Engineer: The target is a DUF3870 domain-containing protein from Desulfovibrionaceae.

Target sequence: MSNTSESCILIGGYAQPPKETAANFAYSILSCQLLINKKSHCVVHCHFNTISPLTSEYLNDMIFGYCFDNPIDPLLEKIQSHMYLSITSSVVHALRNAQERFKQIEIPD

Starting nanobody, numbered sequentially along the chain: EVQLVESGGGLVQTGGSLRLSCTASGSVSDIGLKGWYRQVPGTQYELVAGIKRLGLNNYEDSVKGRFTISRDNAKNTLYLQMNSLKPEDTGMYYCAGYFRRDFVASWGQGTQVTVSS

Folding the sequences together gives this model.
Amino acid sequence: MSNTSESCILIGGYAQPPKETAANFAYSILSCQLLINKKSHCVVHCHFNTISPLTSEYLNDMIFGYCFDNPIDPLLEKIQSHMYLSITSSVVHALRNAQERFKQIEIPD
Amino acid sequence: EVQLVESGGGLVQTGGSLRLSCTASGSVSDIGLKGWYRQVPGTQYELVAGIKRLGLNNYEDSVKGRFTISRDNAKNTLYLQMNSLKPEDTGMYYCAGYFRRDFVASWGQGTQVTVSS
Repeated sequence: MSNTSESCILIGGYAQPPKETAANFAYSILSCQLLINKKSHCVVHCHFNTISPLTSEYLNDMIFGYCFDNPIDPLLEKIQSHMYLSITSSVVHALRNAQERFKQIEIPD
Repeated sequence: EVQLVESGGGLVQTGGSLRLSCTASGSVSDIGLKGWYRQVPGTQYELVAGIKRLGLNNYEDSVKGRFTISRDNAKNTLYLQMNSLKPEDTGMYYCAGYFRRDFVASWGQGTQVTVSS
């Protein structure tokens, strides 16, 4: 296996936070970026543009190891059952958006 | 560059135990070893176990209570203790990490685990 960053692709997912929340005032779009291993299709690392770094770190822990060849609903249910923030539904939407993009790409060698 | 080397696989009977090790080499300034994946030939990759910074470590449902992940930061080594092994645990086991300072995602060559009935 190559020991370079070329072993992964970067995929984004986006959602608008609920209006009149701190997240919406701070940024118009909630975004996530997922590093996905080209061979396994599994998430190695991710980042969300949340106001608090704690939120992005928590999400990284929960999302690490999700493999895109598998259904996403169990991951989304786990997030919804453990994260009680105004942006939780936006996180779910951003992840579904990323999955839709993953289904549409042709992964380079 | 960061290289990951897995070891500790082998042939074992049902009910047996194995301990996998994964050592990261190269110039690493942070501990980036994250978890273990496996693939049964002809199937999809799946996460077996992952280290969490916040909360309890993550395990695939079929291995909960049988497998234990741990990390020795001083040795830059990730372990997977596999107990009560079953034939369905047979597969190639890979460790994975993300090393922020080097901006490198890395995946080892794998170590074979074969569980016979």

Analyst: Every structure and outcome here comes from a computational prediction, with none measured in a lab.

Engineer: The first mutant is L to E at position 54, in the binder's CDR2. What does the leucine do, and how does glutamate compare?

Analyst: The leucine rests against target L54, E57 and Y58, and its backbone hydrogen bonds to D61. The mutant ranks lower, and its placement on the target becomes uncertain. Glutamate probably gives up a nonpolar fit while bringing negative charge near two acidic residues.

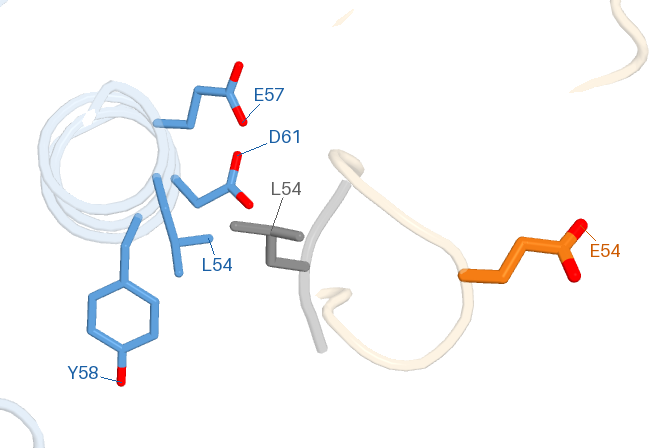
L to E at binder position 54, overlaid on the earlier pose near target L54, E57, Y58 and D61, with the old side chain gray, the new one orange and the target's residues blue. Each close-up shows one of several predicted models, with close polar atoms joined by dashes; the text goes by what most predictions agree on, which may be fewer bonds.

Engineer: What about Y to V at position 98, in CDR3?

Analyst: The tyrosine lies against L35 and H45 on the target's strands. Predicted affinity decreases with valine, and no reliable binding arrangement emerges. Valine is hydrophobic, but it may be too short to cover the surface that the ring reaches.

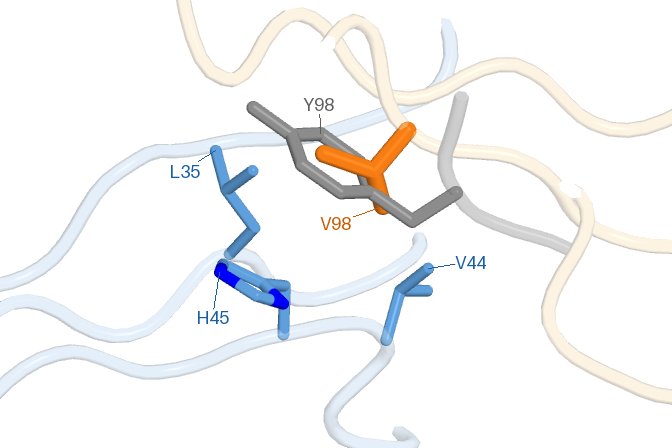
Y to V at binder position 98, with target L35, V44 and H45.

Engineer: And Y to N at position 98?

Analyst: This replaces the same ring beside target L35 and H45, and it is expected to hurt. The docking is again uncertain. A small polar amide is likely a poor substitute for a broad aromatic face.

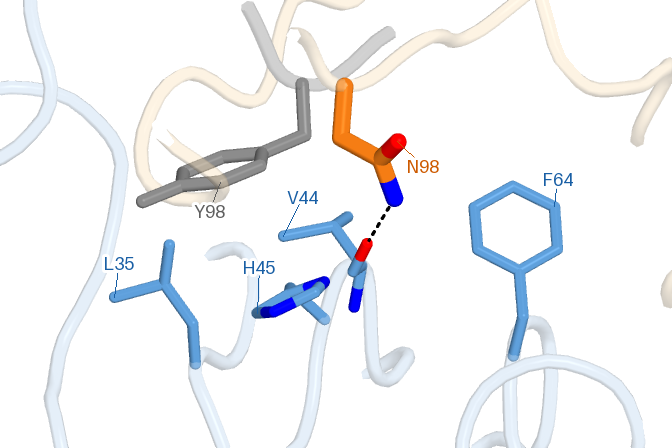
Y to N at binder position 98, with target L35, V44, H45 and F64.

Engineer: In CDR1, how does L to R at position 33 fare?

Analyst: The leucine has no consistent contact with the target. The mutant ranks far higher and becomes the working design. Arginine forms salt bridges with target E57 and D61, hydrogen bonds to the backbone of E57, and leans against N60, D61 and F64. Elsewhere, binder A105 gains a backbone hydrogen bond to target T4, while binder K34 and Y37 lose their packing against F64. The likely source of the gain is a long, positive side chain reaching an acidic helix from a previously idle position.

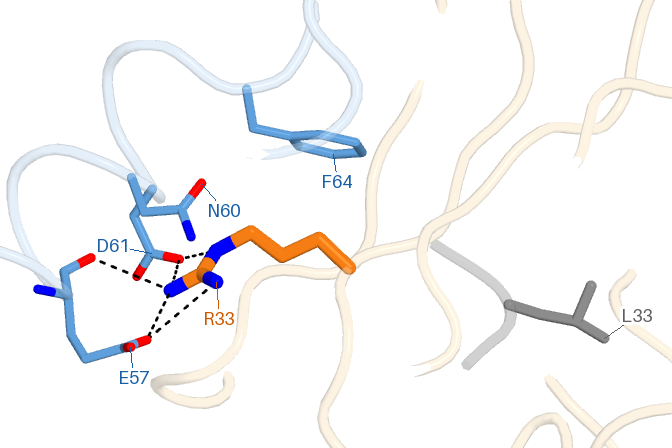
L to R at binder position 33, with the old binder overlaid on the new pose beside target E57, N60, D61 and F64.

Engineer: With R33 in place, what happens with Y to F at position 98?

Analyst: The tyrosine still sits against target L35 and H45. Predicted affinity is essentially unchanged, and the working design keeps tyrosine. Phenylalanine makes the same contacts, which suggests that the ring matters and the hydroxyl adds little.

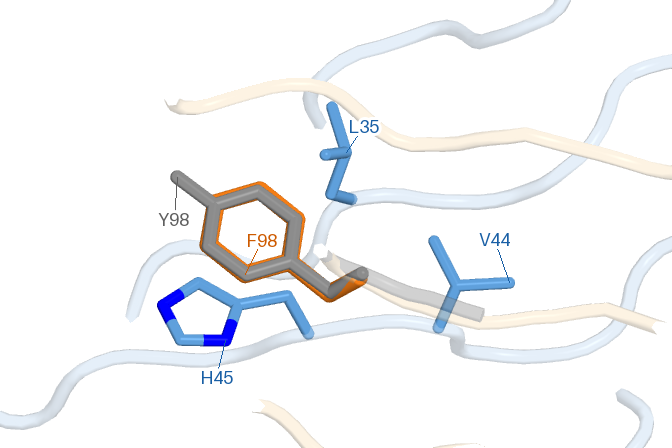
Y to F at binder position 98, with target L35, V44 and H45.

Engineer: Next is V to S at position 104, also in CDR3.

Analyst: The valine only grazes target N3 and T4, near the start of that chain. Serine is inferior by the score. It keeps a faint contact with T4, while binder E1 gains a hydrogen bond to the backbone of target N3 and binder L47 loses its packing against target F64. These small shifts don't clearly explain the drop.

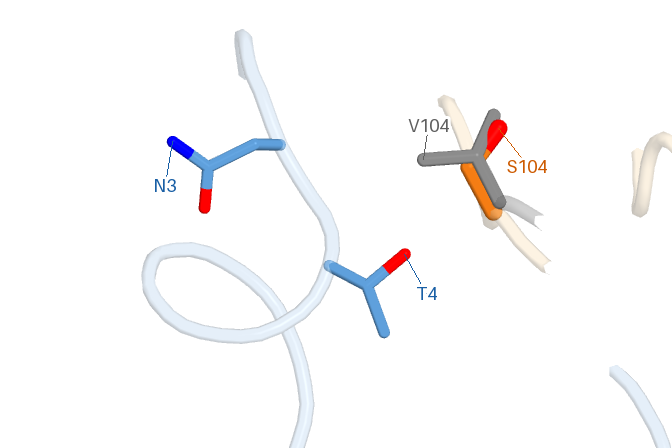
V to S at binder position 104, with target N3 and T4.

Engineer: How about L to K at position 54?

Analyst: In the current working design, this leucine has just a marginal contact with target D61. The mutant ranks far lower, with no dependable placement. Since glutamate also loses ground here, the position seems to prefer a nonpolar side chain to either charge, despite the acidic residues nearby.

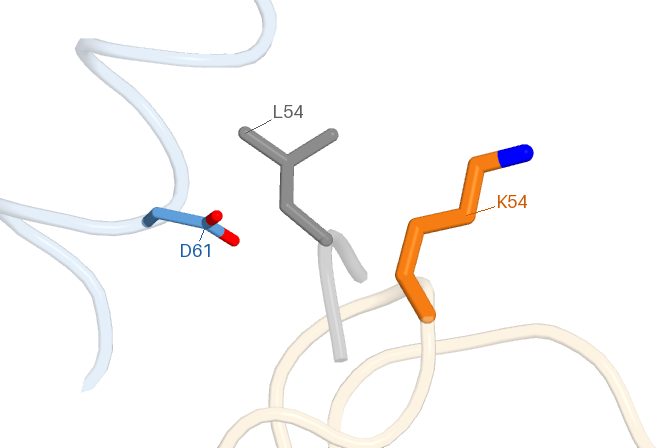
L to K at binder position 54, overlaid on the earlier pose near target D61.

Engineer: Back in CDR1, what does K to F at position 34 do?

Analyst: The lysine now only brushes target F64. Predicted affinity decreases with phenylalanine. The new ring remains at the fringe of F64, and binder L47 loses its hold on that residue. Having an aromatic neighbor apparently isn't enough to make a close fit.

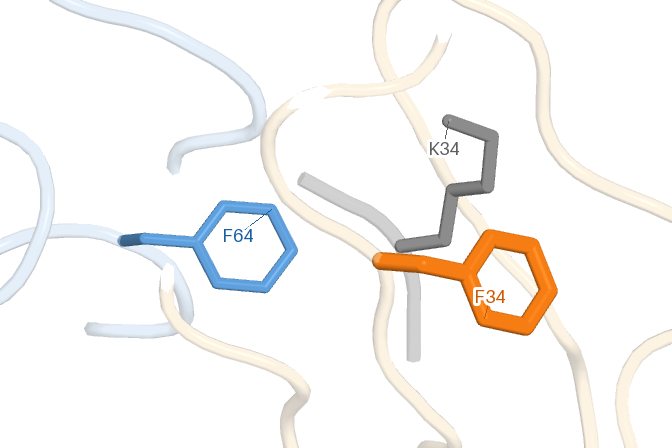
K to F at binder position 34, with target F64.

Engineer: And K to R at position 34?

Analyst: Starting from the same light contact with target F64, this substitution is expected to hurt. Arginine hardly engages F64 either, and binder L47 again loses its packing there. Both replacements are bulkier than lysine and might disturb the local fit, though the contacts don't establish that.

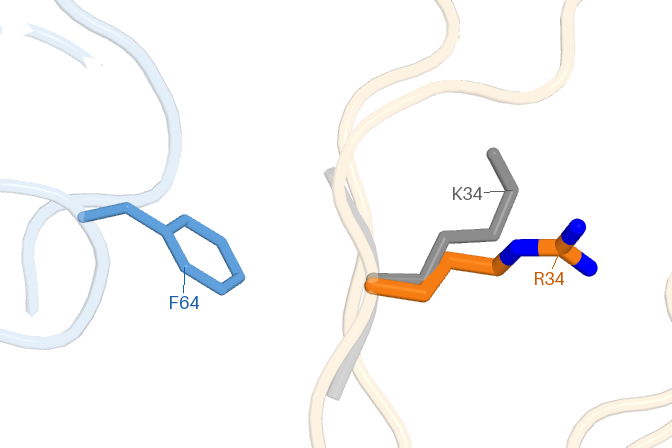
K to R at binder position 34, with target F64.

Engineer: What about K to R at position 52, in CDR2?

Analyst: The lysine lies against target D61, close to the like charge of target K78. Arginine is superior by the score and joins R33 in the working design. It has the same contact with D61 and the same proximity to K78, so the contacts leave the gain unexplained. Its broad, flat guanidinium group may simply sit better against the aspartate.

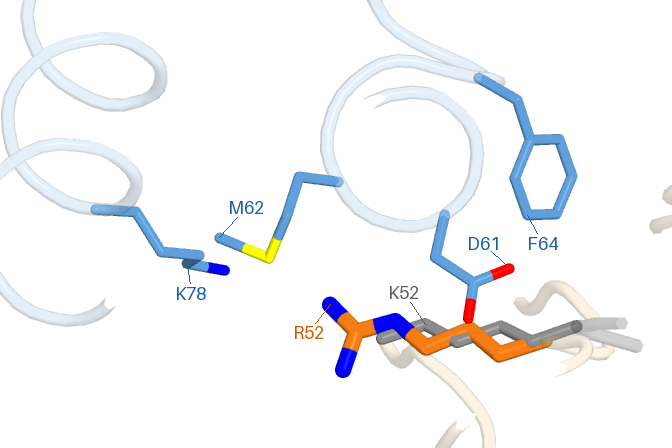
K to R at binder position 52, with target D61, M62, F64 and K78.

Engineer: From there, how does R to T at position 52 compare?

Analyst: That removes the arginine resting on target D61 near K78. Predicted affinity decreases sharply, and the binder has no well-defined position. Reach and positive charge toward D61, which lysine and arginine share, probably outweigh any repulsion from K78.

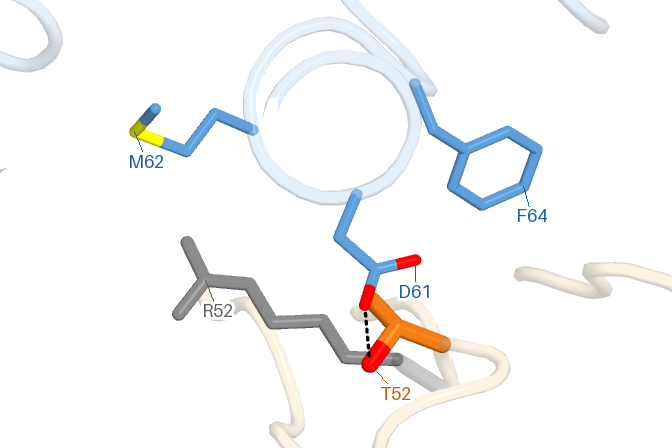
R to T at binder position 52, with target D61, M62 and F64.

Engineer: Then comes L to V at position 54.

Analyst: With R52 present, the leucine nestles against target E57 and Y58, and its backbone hydrogen bonds to D61. Valine ranks far lower and leaves the docking unresolved. Nonpolar character alone thus seems insufficient. Valine is shorter and branches next to the backbone, so it may miss the surface or strain the loop.

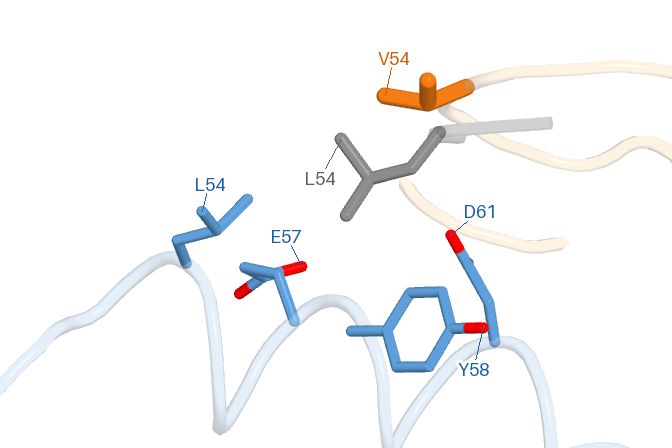
L to V at binder position 54, with target L54, E57, Y58 and D61.

Engineer: What is the prediction for Y to S at position 98?

Analyst: The ring being replaced covers target L35 and H45. This substitution is expected to hurt considerably. Serine makes no lasting contact with the target. Binder L54 gains packing against target D61, but binder R53 loses its packing against E57, A105 its backbone hydrogen bond to T4, and W107 its contact with C42. Removing the ring appears to loosen the interface well beyond this position.

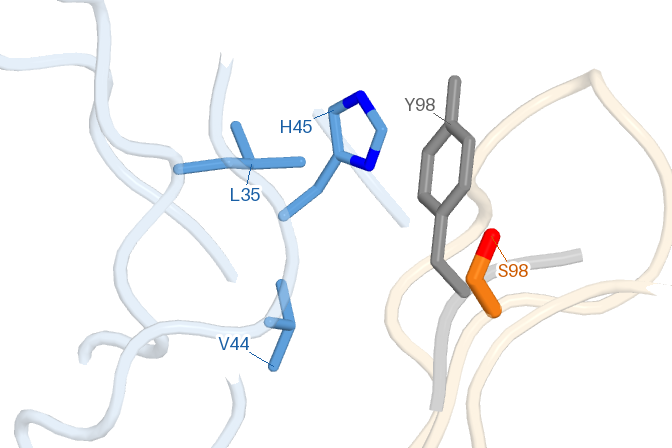
Y to S at binder position 98, with target L35, V44 and H45.

Engineer: And N to K at position 58, in CDR2?

Analyst: The asparagine makes only glancing contact with target K78. Predicted affinity increases, so the lysine is carried forward with R33 and R52. It hydrogen bonds to the backbone of target D61, M62 and F64 and lies against F64. This is where a target helix gives way to a loop, and lysine's long arm plausibly delivers its positive amino group to carbonyl oxygens exposed at the helix end.

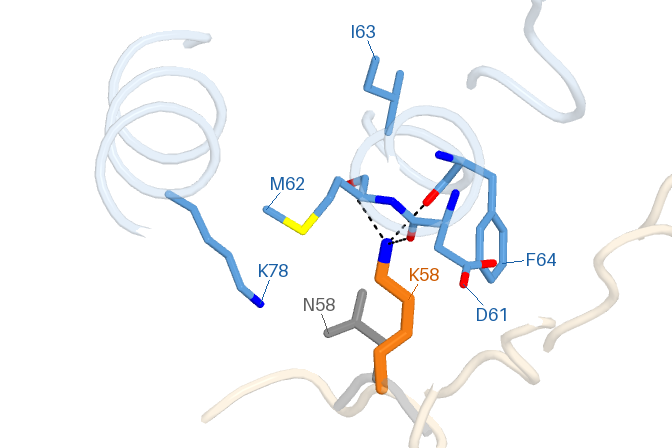
N to K at binder position 58, with target D61, M62, I63, F64 and K78.

Engineer: How does R to N at position 33 fare?

Analyst: The arginine forms salt bridges with target E57 and D61, hydrogen bonds to the E57 backbone, and rests on N60 and F64. The mutant is far inferior by the score, and its placement is unreliable. Asparagine can hydrogen bond, but like the original leucine it lacks the length and charge that seem to count here.

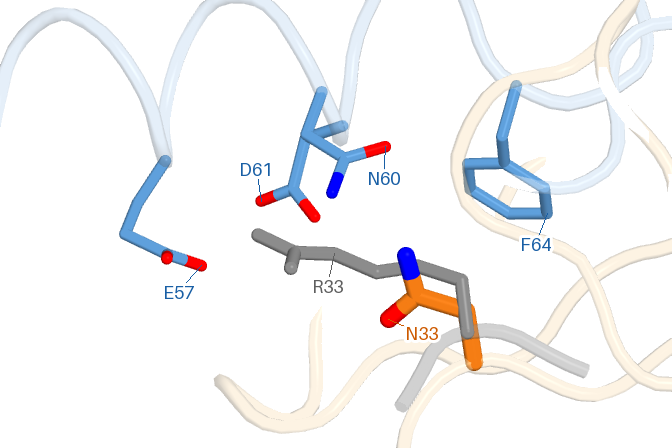
R to N at binder position 33, overlaid on the earlier pose near target E57, N60, D61 and F64.

Engineer: What about Y to D at position 98?

Analyst: The tyrosine again starts against target L35 and H45. Aspartate ranks lower, and the working design keeps its ring. The new side chain finds no stable partner. Binder R33 gains packing against target D61, while binder A105 loses its backbone hydrogen bond to T4. As with valine, asparagine and serine, the missing aromatic surface is the likely cause.

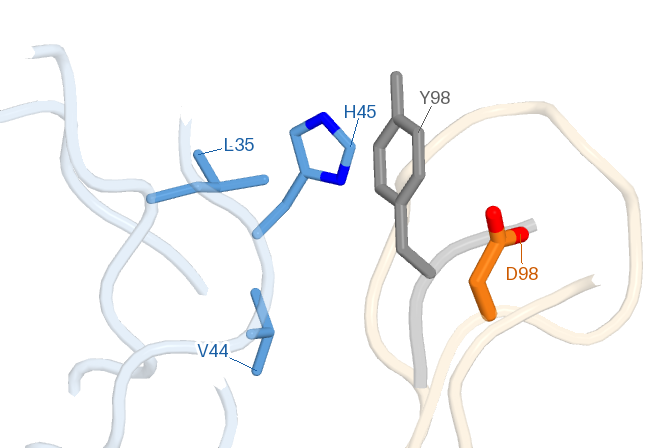
Y to D at binder position 98, with target L35, V44 and H45.

Engineer: Which design is best overall?

Analyst: The one combining L to R at position 33, K to R at position 52 and N to K at position 58. It ranks far higher than the starting nanobody, and its interface is predicted with confidence.

Final sequence: EVQLVESGGGLVQTGGSLRLSCTASGSVSDIGRKGWYRQVPGTQYELVAGIRRLGLNKYEDSVKGRFTISRDNAKNTLYLQMNSLKPEDTGMYYCAGYFRRDFVASWGQGTQVTVSS

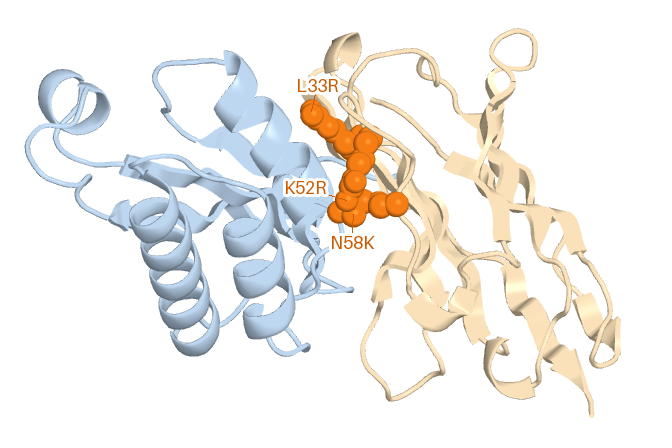
The whole final complex, with the target pale blue, the binder pale orange and the side chains that differ from the start as orange spheres.

Engineer: So what does this target want from a binder?

Analyst: The predictions favor long, positive side chains around the target helix bearing E57 and D61. That means arginine at binder position 33 to bridge both acids, arginine at 52 against D61, and lysine at 58 to meet the backbone at the helix end. Binder R53 also pairs with E57, though no mutant tests it.

They also favor well-fitted nonpolar surfaces: leucine at binder position 54 against target E57 and Y58, and tyrosine or phenylalanine at 98 against target L35 and H45. The binder's framework residues Y37, Y45, L47 and W107 add contacts around target K39, S40, C42 and G65, but their preferences are untested.

The changes predicted to hurt are short, neutral residues at binder positions 33 and 52, a charge or valine at 54, and loss of the ring at 98. Bulkier residues at 34 and serine at 104 are also disfavored, even though those positions hardly meet the target.